# Side chain by side chain: a nanobody against RPABC3

The target is DNA-directed RNA polymerases I, II, and III subunit RPABC3, from asterids.

Target sequence: MAEFHFDEITKVIGIDDKRYEKVSRIEAQSEDEDVYLELDVHRQLYSMLQGEKYRMVISHTLNSDGSAVTGYISEGKQKSLADKFEYVMHGLLYKMSEDKEKQNDGSNTVKVVVYISFGGLQLMLKGDPLKMYKFRLDQRLFLLLRKI

Starting nanobody, numbered sequentially along the chain: EVQLVESGGRLVRTGGSLRLSCAASGYTSRSYVMGWFRQAPGKEREVVAAILWSVGNTWYADSVKGRFTISRDNAKNTVYLQMNSLKPEDTAVYYCARADFVTPDLLYSPEYNYWGQGTQVTVSS

Structure prediction before any mutation:
Amino acid sequence: MAEFHFDEITKVIGIDDKRYEKVSRIEAQSEDEDVYLELDVHRQLYSMLQGEKYRMVISHTLNSDGSAVTGYISEGKQKSLADKFEYVMHGLLYKMSEDKEKQNDGSNTVKVVVYISFGGLQLMLKGDPLKMYKFRLDQRLFLLLRKI
Amino acid sequence: EVQLVESGGRLVRTGGSLRLSCAASGYTSRSYVMGWFRQAPGKEREVVAAILWSVGNTWYADSVKGRFTISRDNAKNTVYLQMNSLKPEDTAVYYCARADFVTPDLLYSPEYNYWGQGTQVTVSS
């Protein structure tokens, strides 16, 4: 079955498009707010606005079923996960860390933080370990976005 | 395998108009970024325009803004470059190119995976 490293609906809560001419840095959260991210995108080619929701998928493969093997479709076209999305980047997970957060009841929670570079455009993704457990240092991964 | 074939290049007078076409074949149901590049004699290849296929957003070099328009036809799997108000400095070989993924320098030619053979555009005084 398809096994994505990450698959969440995210809502844009902030945008910084003044630092670089062609890049926007997007701040977003998952709907249940247990995932936070900062993502660089090409501003002119993919316009993300505050309040908009996006499905974000991170996968090691572009096969739509999550497999590493790409099959040829008898209709003369190859199925790709990318066909279901609007914006695709391919990058390297180069850093992982943990972030310890103190809760209001005095307990601590641990968030996993990953950094993926798409040739210089960066994702920083922070989330609960249960959503982040497939990530490994040095993985090459696709990031896929579609507006909801 | 993706193949790109440009057409439409010819000699035109200054102030004239011309439309270039880039037909894609092979595995062509999916396209991420299509770009038009040009290379004048003795110059480096430079990006002219780009389009993100999925949503149709476009980018243009400053030298062609307001004069050139990149567009697409999903049914024909074809990208166009409409060139208006042509100037002698637009004289070049024009190339169609495709990048499968968005990268930081998508306007930089090494980021494109597939290239056409080029079509000559000559603008006379």

All structures and outcomes here are computed predictions, not measurements, and real binding may differ.

## 1. V102Y

Problem: Binder V102 rests against target H42 and Y87 and shares a backbone hydrogen bond with V88. Is V102Y a gain-of-affinity replacement?

Solution: No, predicted affinity falls. Tyrosine keeps those contacts and adds target L45 and M89, so its ring may simply be too bulky to sit comfortably. The starting design remains the parent sequence.

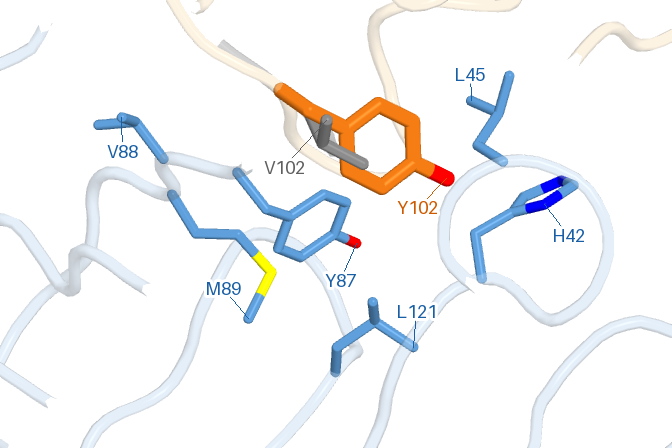
V102Y, with the old side chain gray, the new one orange, and target residues including H42, Y87 and M89 blue. In every panel, a dashed line is a polar contact in that particular model; some don't hold up in repeat predictions, and the text doesn't count them.

## 2. L52K and V102Y

Problem: Binder L52 touches target L45 and Y46, while V102 meets target H42, Y87 and V88. With L52K and V102Y, is binding tightened or loosened?

Solution: Greatly loosened, the prediction suggests, and no reliable pose emerges. V102Y alone costs less, so placing a charge against a hydrophobic patch probably adds to the damage.

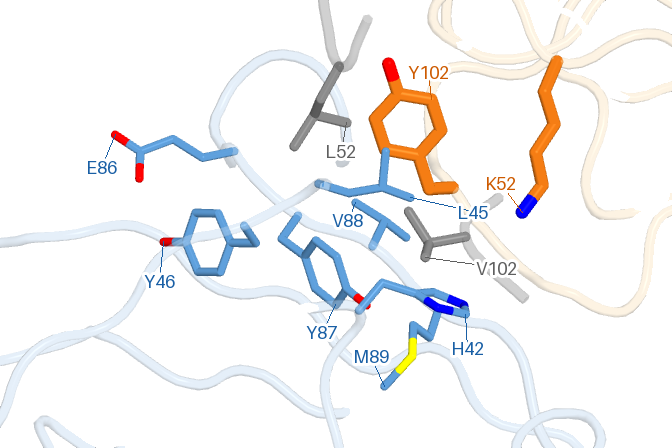
L52K and V102Y near target H42, L45, Y46 and Y87.

## 3. Y27D and F101R

Problem: Binder Y27 hydrogen-bonds to target D83, and F101 nestles among target L62, V88, H90 and F142. Are Y27D and F101R likely to strengthen binding?

Solution: No, they are expected to weaken it severely, and the mutant cannot be placed with confidence. Aspartate may repel target D83, and arginine may suit the largely hydrophobic pocket poorly.

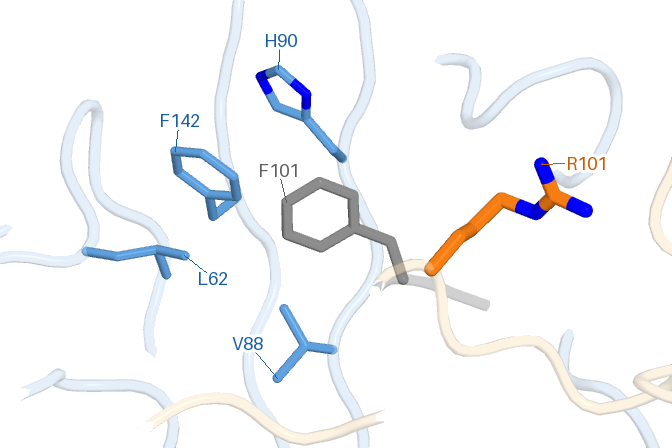
F101R overlaid on the parent's pose, with target L62, V88, H90 and F142.

## 4. Y32W and V55T

Problem: Binder Y32 has no steady partner, while V55 lies against target Y46 and E86. Do Y32W and V55T raise affinity?

Solution: No, modelled affinity drops. W32 stays unengaged, and T55 keeps only target Y46. Binder L52 loses that tyrosine, although binder S31 gains a hydrogen bond to the backbone of target F85. The more polar threonine may loosen CDR2 packing, but W32 could also contribute.

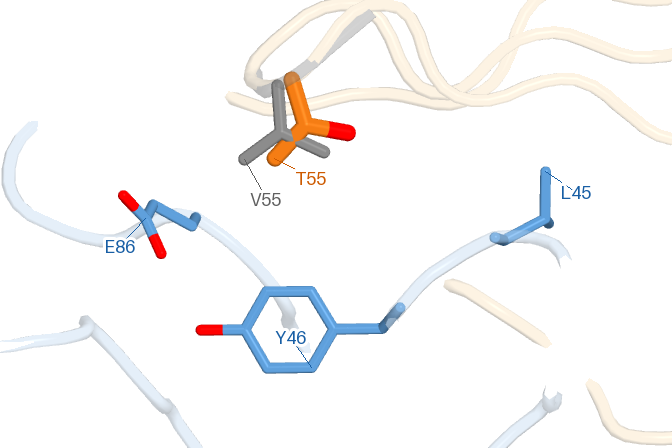
V55T beside target L45, Y46 and E86.

## 5. R30S, S31A and P104L

Problem: Binder R30 leans on target D83, S31 has no lasting contact, and P104 covers target F118 through L121. Do R30S, S31A and P104L tighten or loosen binding?

Solution: They tighten it in the prediction, and this mutant becomes the parent sequence. S30 hydrogen-bonds to the target backbone at D83 and F85, and A31 meets target E86 and V88. L104 touches target K22, G120 and L121 and forms a backbone hydrogen bond with G119, plausibly because leucine has the amide hydrogen that proline lacks. No single replacement can take the credit.

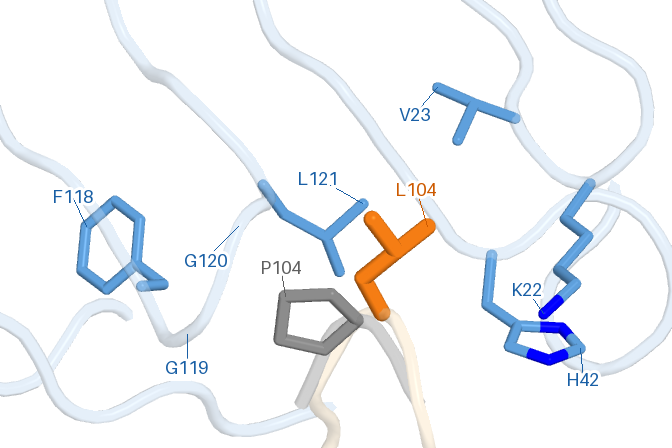
P104L with target K22, G119, G120 and L121.

## 6. N57W, F101V and V102Y

Problem: Binder N57 hydrogen-bonds to the backbone of target L45, while binder F101 and V102 both engage target V88 and its surroundings. Are N57W, F101V and V102Y likely to strengthen binding?

Solution: No, predicted binding is far weaker, with no dependable pose. Removing a polar anchor and shrinking the pocket's phenylalanine may compound the cost of V102Y.

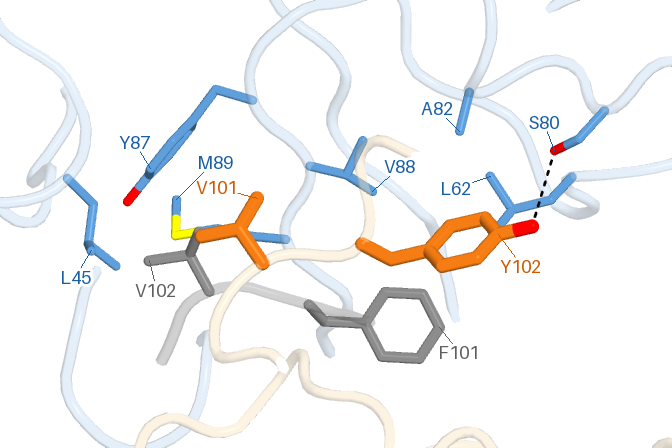
F101V and V102Y near target L62, Y87, V88 and M89.

## 7. A31L and F101Y

Problem: Binder A31 touches target E86 and V88, and F101 contacts target L62, V88, H90 and F142. Do A31L and F101Y bring a gain in affinity?

Solution: No, computed affinity falls sharply. L31 spreads onto target A82, F85 and Y87, while Y101 trades target L62 and F142 for M89. Binder Y27, S30 and L52 each lose a contact too. The larger leucine or the added hydroxyl may keep the ring from seating.

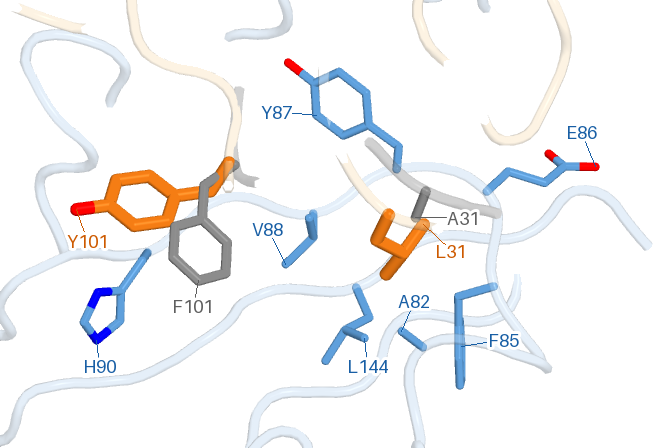
A31L and F101Y near target A82, E86, V88 and H90.

## 8. Y27T, A31I and F101Y

Problem: Binder Y27 now rests on target Y72 and S80, while A31 and F101 share target V88. With Y27T, A31I and F101Y, is binding tighter or looser?

Solution: Much looser, as modelled. T27 disengages, I31 adds target A82 and Y87, and binder D105 loses its salt bridge to target K22. Y101 again leaves target L62 and F142, making it a suspect, though both F101Y mutants also enlarge binder position 31.

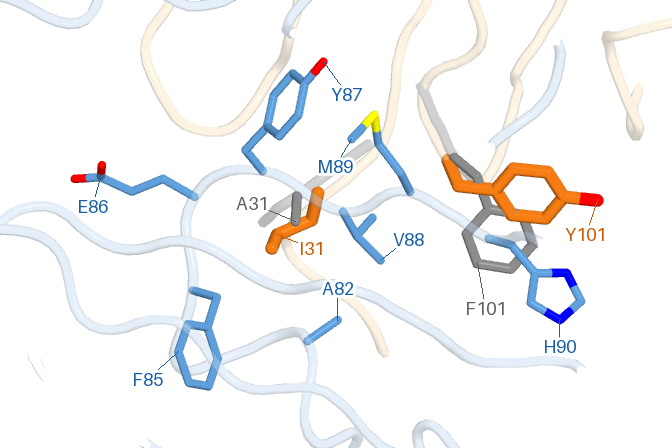
A31I and F101Y near target A82, Y87, V88 and H90.

## 9. S54A

Problem: Binder S54 touches target E86 and hydrogen-bonds to its backbone. Is S54A likely to strengthen binding?

Solution: No, it is predicted to weaken it. Alanine keeps the packing but loses the hydrogen bond. Only a hydroxyl is removed, so that bond probably explains the difference.

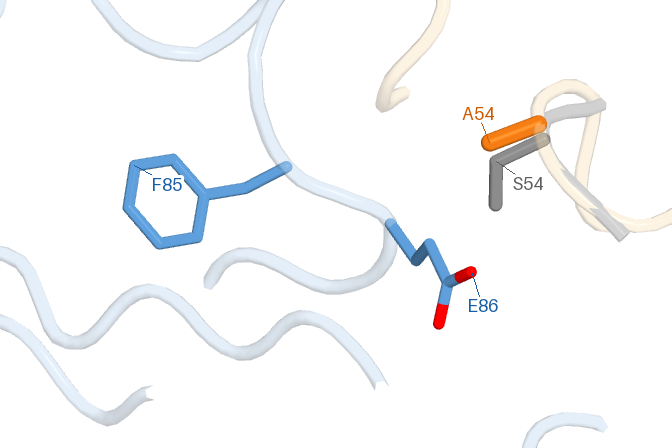
S54A beside target F85 and E86.

## 10. W59M and Y108K

Problem: Binder W59 lies against target Q44 and hydrogen-bonds to it, while binder Y108 has no steady contact. Are W59M and Y108K a gain-of-affinity pair?

Solution: Yes, predicted affinity improves, and both join the parent sequence. M59 gives up the hydrogen bond but touches target H42, Q44 and L45, perhaps because a flexible chain follows this surface better than a rigid ring. K108 stays unengaged, and binder D105 loses its salt bridge to target K22. Each replacement's share is unknown.

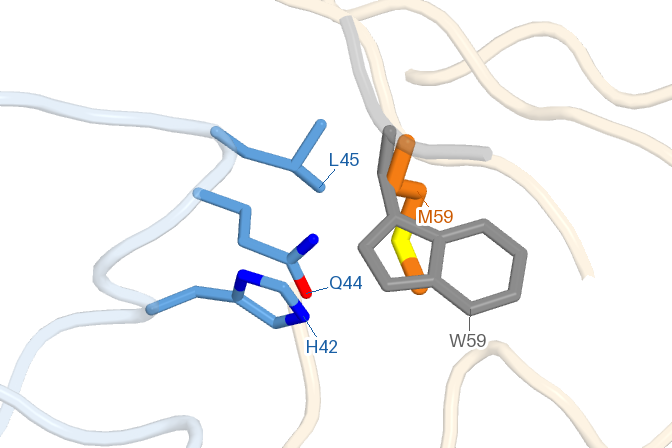
W59M with target H42, Q44 and L45.

## 11. L106I

Problem: Binder L106 only grazes target H42 and L45. With L106I, is binding tightened or loosened?

Solution: Tightened, by the look of the prediction, so I106 is carried forward. It settles against both residues, and binder T103 gains contact with target G119. The two side chains are isomers, so moving the branch nearer the backbone probably improves the fit.

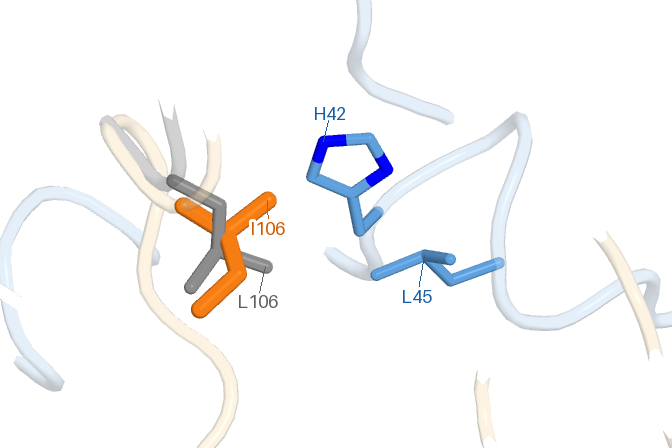
L106I beside target H42 and L45.

## 12. N113Q

Problem: Binder N113, in CDR3, makes no persistent contact with the target. Is N113Q likely to strengthen binding?

Solution: No, it is predicted to be about neutral and is not kept. The longer amide finds no steady partner either.

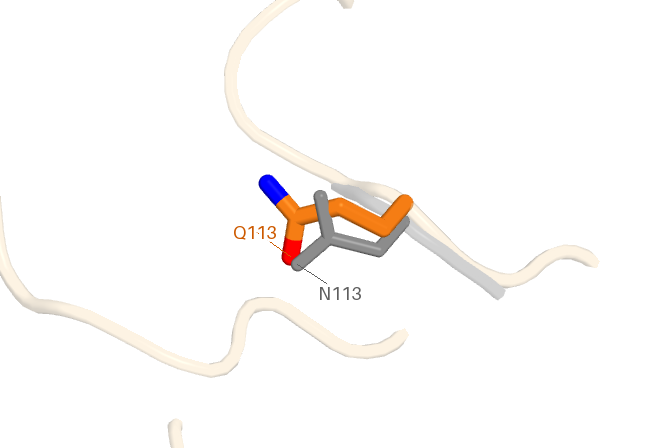
N113Q, with no target residue close enough to draw.

## 13. Y27T

Problem: Binder Y27 now lies along target I73, G76, Q78, K79 and S80, hydrogen-bonding to D83 and the S80 backbone. Does Y27T increase affinity?

Solution: No, computed affinity is about unchanged, and the parent sequence stands. T27 loses those contacts, and binder S30 loses both hydrogen bonds. A new bond from the binder's S29 backbone to target D83 may partly compensate, but the contacts do not explain so little change.

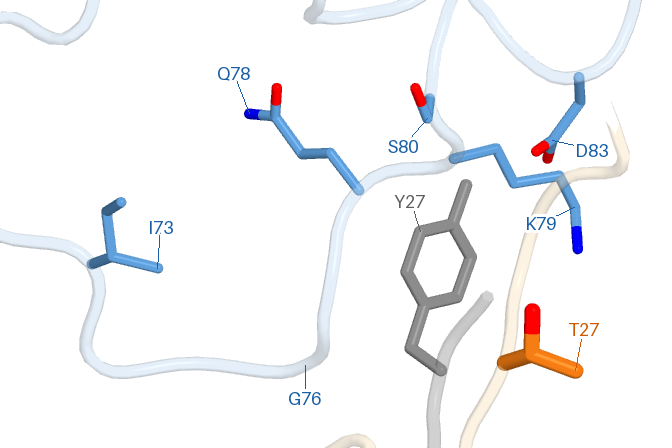
Y27T near target I73, Q78, S80 and D83.

## 14. M59W, D100E and L104P

Problem: Binder M59 touches target H42, Q44 and L45. Binder D100 brushes target V88, and L104 engages target G119 through L121. Do M59W, D100E and L104P tighten or loosen binding?

Solution: They loosen it greatly in the model. W59 reaches only target Q44, and P104 loses the backbone bond to target G119, which binder T103 also leaves. E100 still just brushes the target, so the two reversions are the likelier causes.

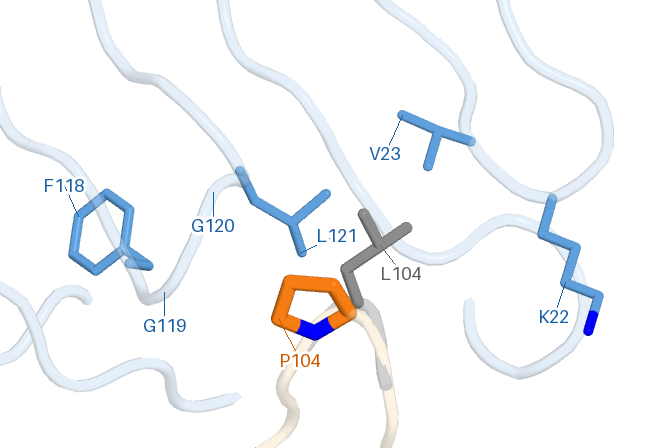
L104P with target F118, G119, G120 and L121.

## 15. V55N and V102F

Problem: Binder V55 contacts target E86, and V102 meets target H42, Y87 and V88. Are V55N and V102F likely to strengthen binding?

Solution: No, weaker binding is expected. N55 swaps its packing for a hydrogen bond to the backbone of target L45. F102 adds target L45 and M89, but binder M59 loses target H42 and binder I106 loses target L45. The ring may crowd its neighbours, though V55N could share the blame.

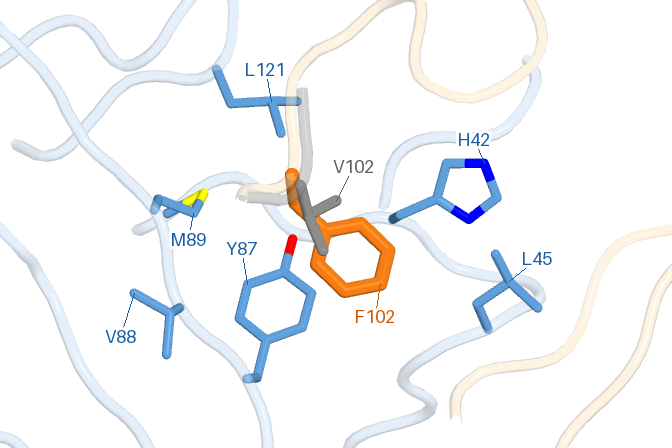
V102F among target H42, L45, Y87 and M89.

## 16. D100L

Problem: Binder D100 makes only glancing contact with target V88. Is D100L a gain-of-affinity replacement?

Solution: No, it reduces predicted affinity. Leucine merely skims target E75 and V88, and binder S30 loses its bond to the backbone of target D83. A hydrophobic side chain probably finds too little to bury against here.

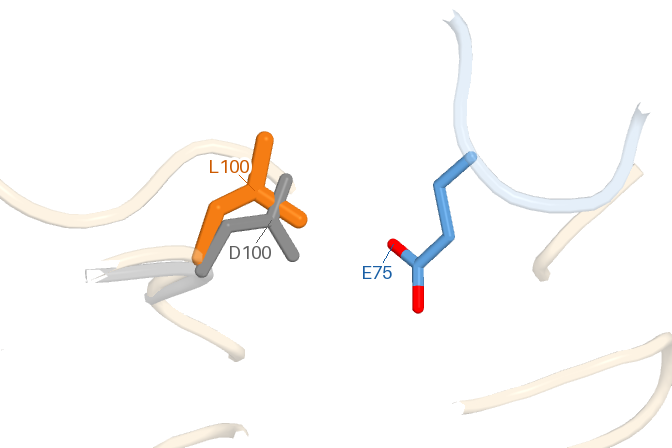
D100L near target E75.

## 17. N57I

Problem: Binder N57 sits against target L45 and hydrogen-bonds to its backbone. With N57I, is binding tightened or loosened?

Solution: Greatly loosened, according to the prediction, which yields no trustworthy pose. Isoleucine's side chain cannot hydrogen-bond, which suggests that the asparagine amide anchors CDR2.

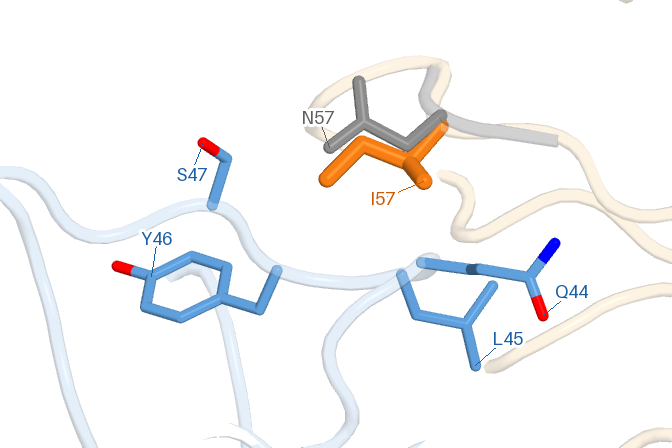
N57I overlaid on the parent's pose, with target Q44, L45, Y46 and S47.

## What this target wants

The best design is mutant 11, carrying R30S, S31A, W59M, P104L, L106I and Y108K. It is predicted to bind far better than the start, with a confidently modelled interface.

Final sequence: EVQLVESGGRLVRTGGSLRLSCAASGYTSSAYVMGWFRQAPGKEREVVAAILWSVGNTMYADSVKGRFTISRDNAKNTVYLQMNSLKPEDTAVYYCARADFVTLDILKSPEYNYWGQGTQVTVSS

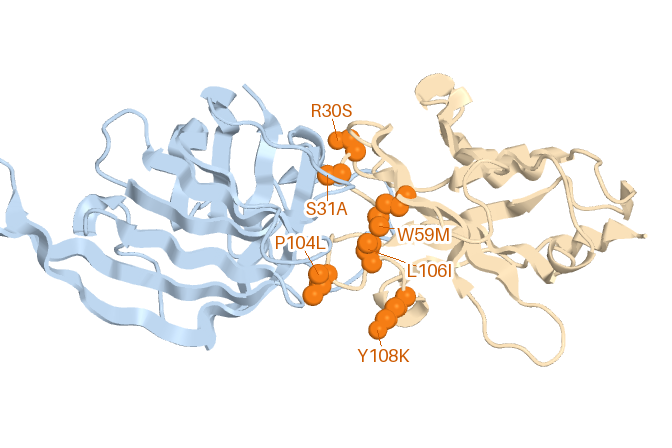
The final complex, with the target pale blue, the binder pale orange and side chains that differ from the start as orange spheres.

In CDR3, the predictions favor hydrophobic side chains of the right shape: F101 in the pocket of target L62, V88, H90 and F142, and I106 against target H42 and L45. Compact V102 pairs its backbone with target V88, and L104 does the same with target G119.

In CDR1 and CDR2, they favor small polar groups that reach the target's backbone: N57 to target L45, S54 to target E86 and, less certainly, S30 to target D83 and F85. The binder's small A31 and flexible M59 also look suitable, though neither is tested alone. Binder Y27 can give way to threonine despite its many contacts.

The predictions argue against aromatic rings at binder position 102, leucine at 100, and removing the polar groups at 54 or 57. Combined mutants also cast doubt on positive charge at 52 or 101, tyrosine or valine at 101, bulk at 31, polar residues at 55 and proline at 104. Touching more of this target is no guarantee of better predicted binding.